Interviewer: How does a nanobody grip a site where greasy strand residues lie among charged side chains? The target is a DUF1573 domain-containing protein from Gimesia.

Target sequence: MVTSLDDADSETPHGGILTQILVSNHSSSLVRVVGFSARCSCIERLFDLPRVLAPGDEVALEVKIYLPLPEGGAPAIVFVEEGQTVWKRKVYFIQ

Starting nanobody: QVQLVESGGGLVQAGGSLRLSCAASERPDLIEVMGWFRQAPGKEREFVAAISLEDGSTDYADSVKGRFTISRDNNKNTISLQMNSLKPEDTAVYYCAAGYVDSATRGPSDYVHWGQGTQVTVSS

Designer: It has to cover valines and a phenylalanine while accommodating nearby arginines, acids and exposed backbone. All structures and binding changes here are computed predictions, unconfirmed by measurement. Numbering runs sequentially along each chain, without an antibody scheme. Each candidate is compared with the template, the best design so far.

Interviewer: What does the binder edit D110Q do?

Designer: It is predicted to destabilize the complex severely. D110, in CDR3, forms a salt bridge with target R45, and with glutamine no reliable binding pose emerges. A neutral amide probably cannot replace that charge pairing.

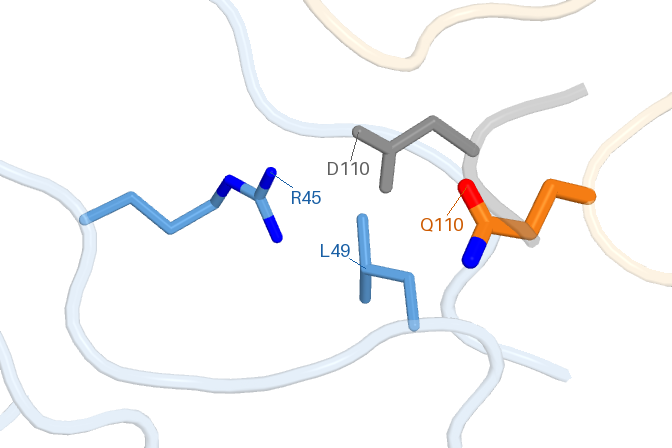
D110Q beside target R45 and L49, with the old side chain gray, the new one orange and target residues blue. Throughout, dashed lines are the polar contacts of just the one model drawn; the text goes by what most predictions agree on, which may be fewer bonds.

Interviewer: And E32Y, in CDR1?

Designer: The prediction is a less stable complex. E32 hydrogen-bonds to target S37 and rests against F79. Tyrosine touches both but loses the hydrogen bond, and its ring apparently does not compensate.

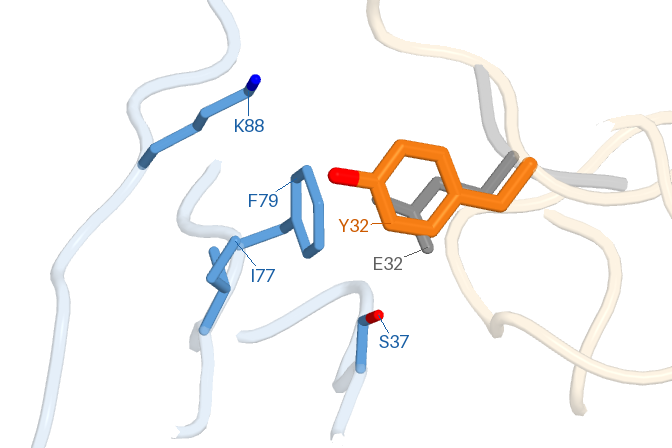
E32Y with target S37, I77, F79 and K88.

Interviewer: What about E32Q+S103T?

Designer: Predicted stability is essentially unchanged, so the template stays. Glutamine keeps the S37 hydrogen bond and F79 contact, while CDR3 position 103 has no lasting target contact with either side chain.

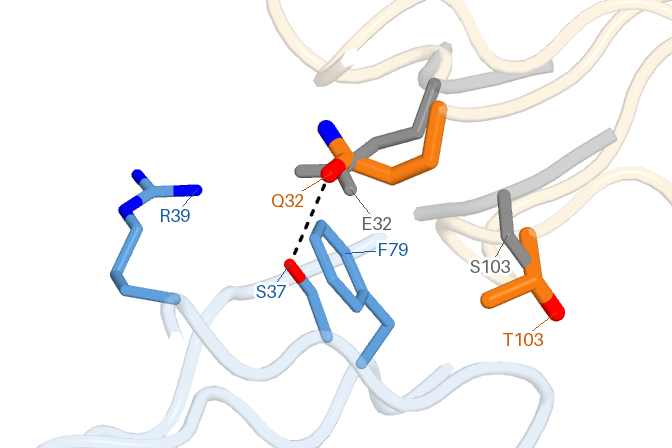
E32Q+S103T with target S37, R39 and F79.

Interviewer: How does Y100V+S109I fare?

Designer: This pair is predicted to destabilize the complex greatly, leaving its arrangement uncertain. In the template's CDR3, Y100 covers target V34, F79 and V86 and makes a backbone-to-backbone hydrogen bond with F36, while S109 grazes L49 and P50. Valine may cover too little, but either edit could be responsible.

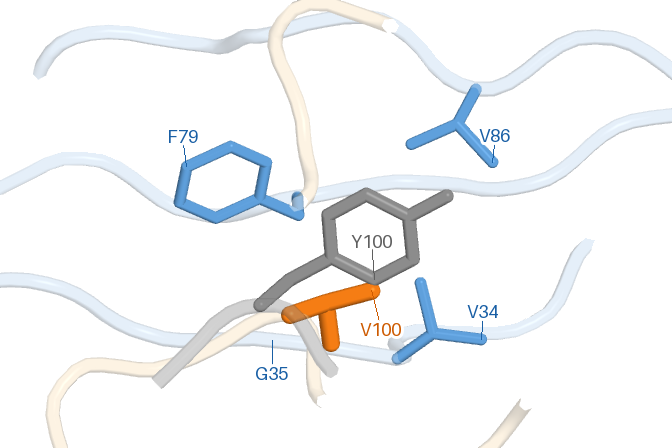
Y100V, laid onto the template's pose, with target V34, G35, F79 and V86.

Interviewer: And S109V alone?

Designer: It too brings a large predicted loss of stability, with no dependable pose. Serine's slight contact with target L49 and P50 hardly explains that. Perhaps a branched, nonpolar residue disturbs the loop beside D110.

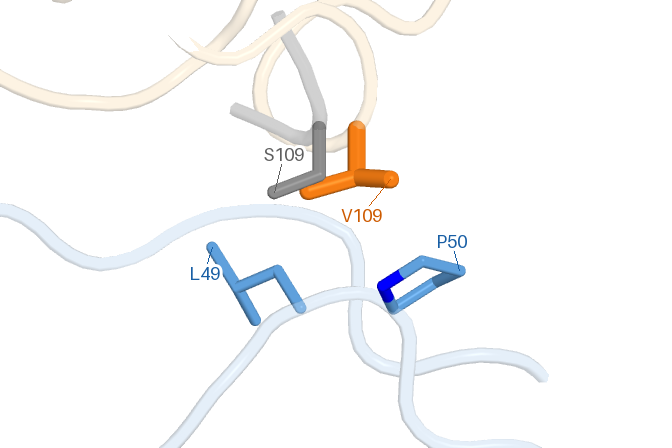
S109V with target L49 and P50.

Interviewer: What happens with L30Y+E32Q?

Designer: The complex is predicted to be strongly destabilized. In the template, CDR1's L30 leans on target K88 and E32 bonds to S37, but this candidate cannot be placed with confidence. Tyrosine might crowd the site, though its effect is not isolated.

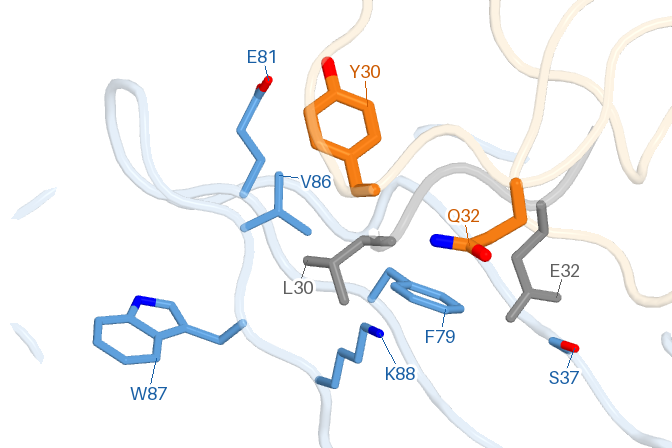
L30Y+E32Q with target S37, F79, E81, V86, W87 and K88.

Interviewer: And E32I+Y100T?

Designer: Predicted stability falls sharply, and no convincing pose remains. Isoleucine cannot make the side-chain hydrogen bond to target S37, and threonine offers the hydrophobic patch much less surface than tyrosine. Both may contribute.

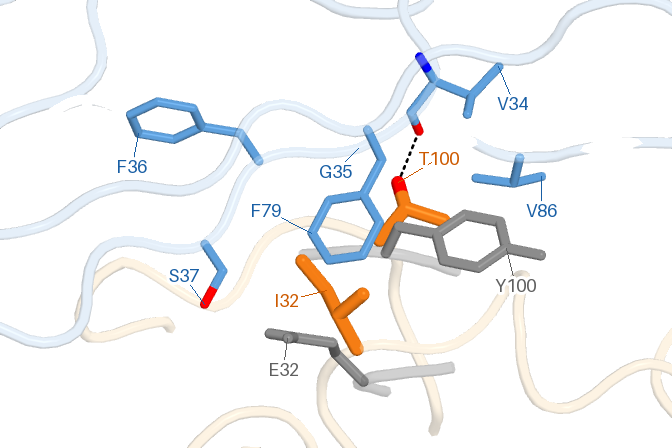
E32I+Y100T with target V34, G35, F36, S37, F79 and V86.

Interviewer: What comes of D102S+S109D?

Designer: Together they are predicted to stabilize the complex, and this candidate becomes the template. In CDR3, S102 touches target S37 and hydrogen-bonds to the A38 backbone, just as aspartate does. D109 still only brushes L49 and P50, so the contacts do not explain the gain.

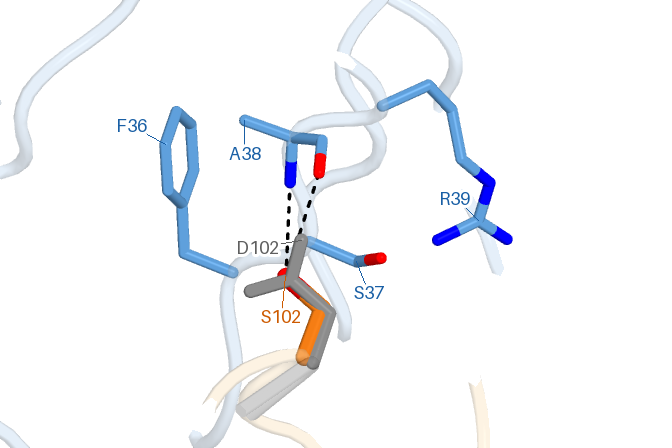
D102S with target F36, S37, A38 and R39.

Interviewer: What if D109S restores the serine?

Designer: That is predicted to leave stability about level, although serine now hydrogen-bonds to the backbone of target L49. The template keeps D109, but the comparison points to D102S as the source of the gain. Serine may supply the same bond without the cost of partly burying a charge.

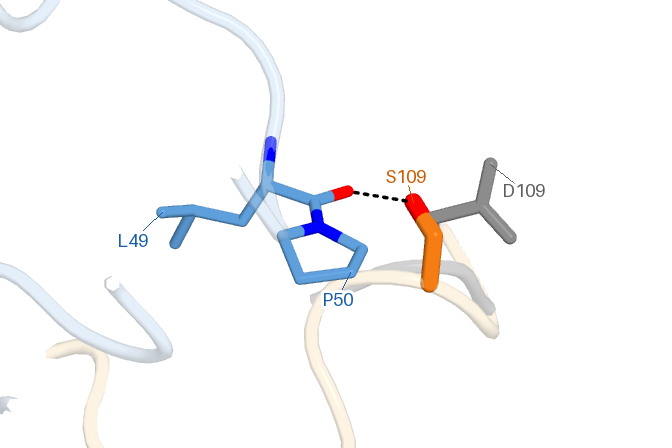
D109S with target L49 and P50.

Interviewer: How does E32Q do on this template?

Designer: It is predicted to destabilize the complex markedly, and the pose becomes unreliable. Here E32 adds a salt bridge with target R39 to its S37 and F79 contacts. Glutamine cannot form that bridge, which may be why it fares worse than in E32Q+S103T.

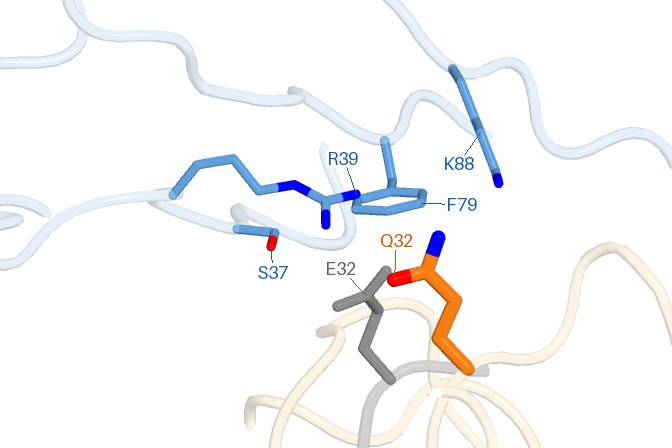
E32Q with target S37, R39, F79 and K88.

Interviewer: What about E54I, in CDR2?

Designer: This edit is predicted to stabilize the complex and is carried forward. E54 lies against target R39 without a salt bridge, whereas isoleucine makes no persistent contact in this model. Removing a poorly paired charge might help, but the contacts leave the reason open.

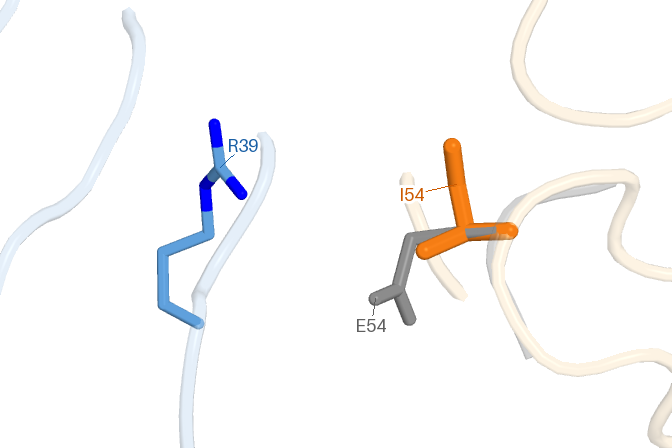
E54I with target R39.

Interviewer: And E32Q with I54 in place?

Designer: Again the predicted destabilization is large, with no trustworthy pose. In this template E32 shows its S37 hydrogen bond and F79 contact but no R39 bridge, so that bridge cannot be the whole explanation. Both templates that reject glutamine alone carry S102 and D109, suggesting that context matters.

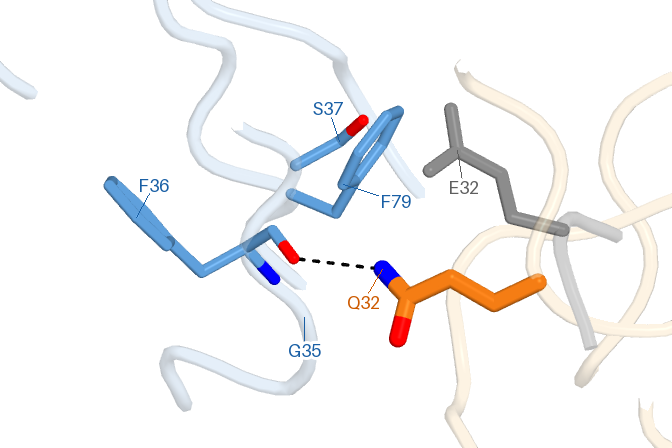
E32Q with target G35, F36, S37 and F79.

Interviewer: What does S103T do by itself?

Designer: It is predicted to destabilize the complex substantially. Neither residue holds a target contact, but neighbouring S102 loses its hydrogen bond to the target's A38 backbone. The extra methyl may shift the loop, an effect not apparent in the earlier pair, which carries D102.

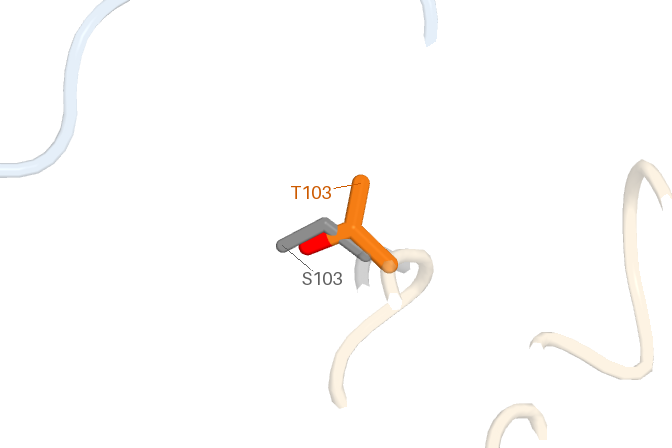
S103T, with no target residue near enough to be drawn.

Interviewer: And G107K, in CDR3?

Designer: The complex is predicted to be stabilized, giving a new template. Glycine has no regular contact, and lysine ends up near target R45, a like charge, which does not explain an improvement. Attraction to nearby target D48 or a less flexible loop is conceivable, but no salt bridge appears.

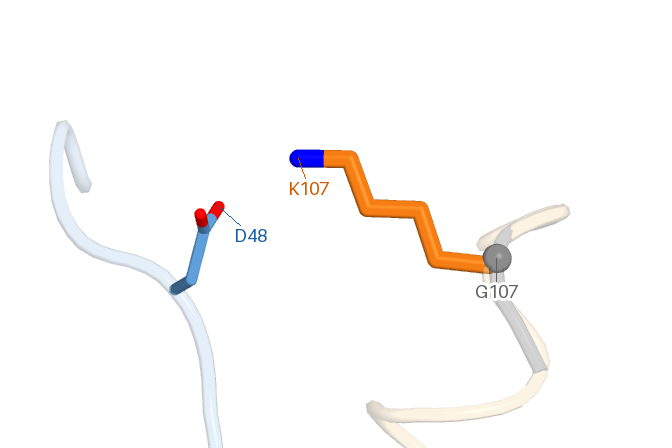
G107K with target D48.

Interviewer: How about L30F+Y100M?

Designer: That pair is predicted to destabilize the complex. F30 reaches target F79 and V86 as well as K88. M100 keeps the F36 backbone bond and the F79 and V86 contacts, and touches V34, which Y100 misses in this template. Broader contact evidently need not mean a better fit, and neither edit can be singled out.

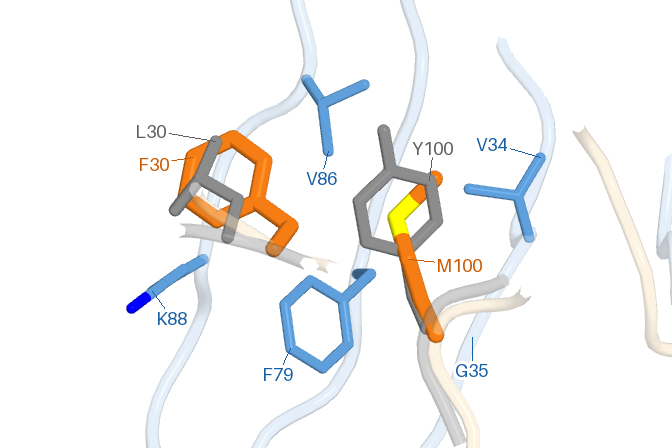
L30F+Y100M with target V34, G35, F79, V86 and K88.

Interviewer: What about I54E+Y100W?

Designer: A steep drop in stability is predicted, and the pose is unresolved. In this template I54 does rest on target R39, while Y100 lies on F79 and V86. Restoring glutamate undoes an earlier gain and tryptophan may be too bulky, but their effects cannot be separated.

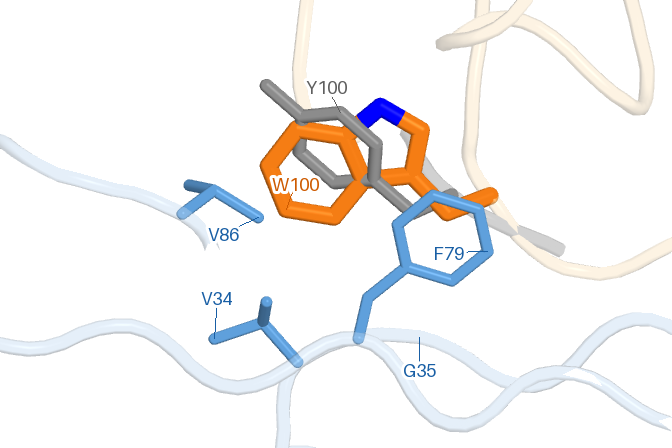
Y100W with target V34, G35, F79 and V86.

Interviewer: And K107D?

Designer: It is predicted to destabilize the complex heavily, with no credible pose, even though it removes the like charge near target R45. Lysine outranks both glycine and aspartate, which would fit a stronger influence from negative neighbours such as target D48 or binder D109 and D110. That remains an inference.

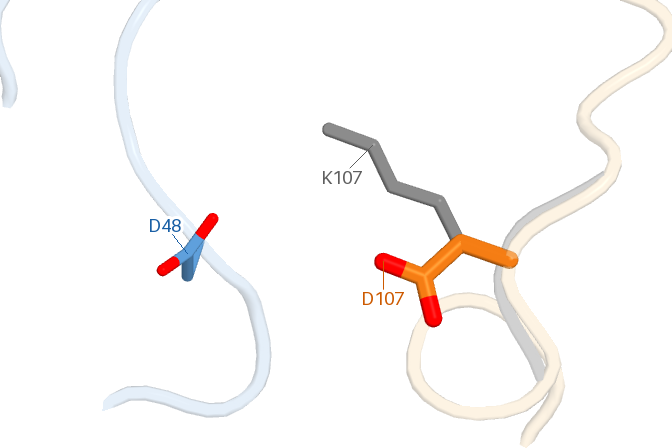
K107D, laid onto the template's pose, with target D48.

Interviewer: Which design comes out best?

Designer: The one carrying E54I+D102S+G107K+S109D. It is predicted to form a far more stable complex than the starting nanobody, and its interface is modelled with confidence.

Final sequence: QVQLVESGGGLVQAGGSLRLSCAASERPDLIEVMGWFRQAPGKEREFVAAISLIDGSTDYADSVKGRFTISRDNNKNTISLQMNSLKPEDTAVYYCAAGYVSSATRKPDDYVHWGQGTQVTVSS

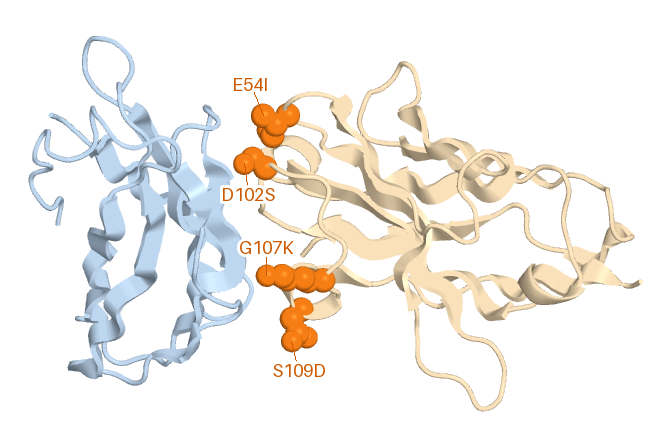
The final complex, with the target pale blue, the binder pale orange and side chains that differ from the start as orange spheres.

Interviewer: So what does this target want from a binder?

Designer: The predictions favor a hydrophobic centre with specific polar partners around it. Binder Y100 covers target F79 and V86 and pairs with the F36 backbone, flanked by V112 on V34 and L30 on K88. Every replacement at 30 or 100 fares worse, though always alongside another edit. Two acids appear to anchor the interface: D110 pairs with R45, and E32 with S37 and R39.

Elsewhere, they favor a small, neutral serine at 102 for the bond to the A38 backbone, isoleucine over glutamate at 54, lysine at 107, and serine or aspartate at 109. They argue against neutralizing D110, or E32 in the improved designs, and against an acid at 107, valine at 109, or threonine at 103 beside S102.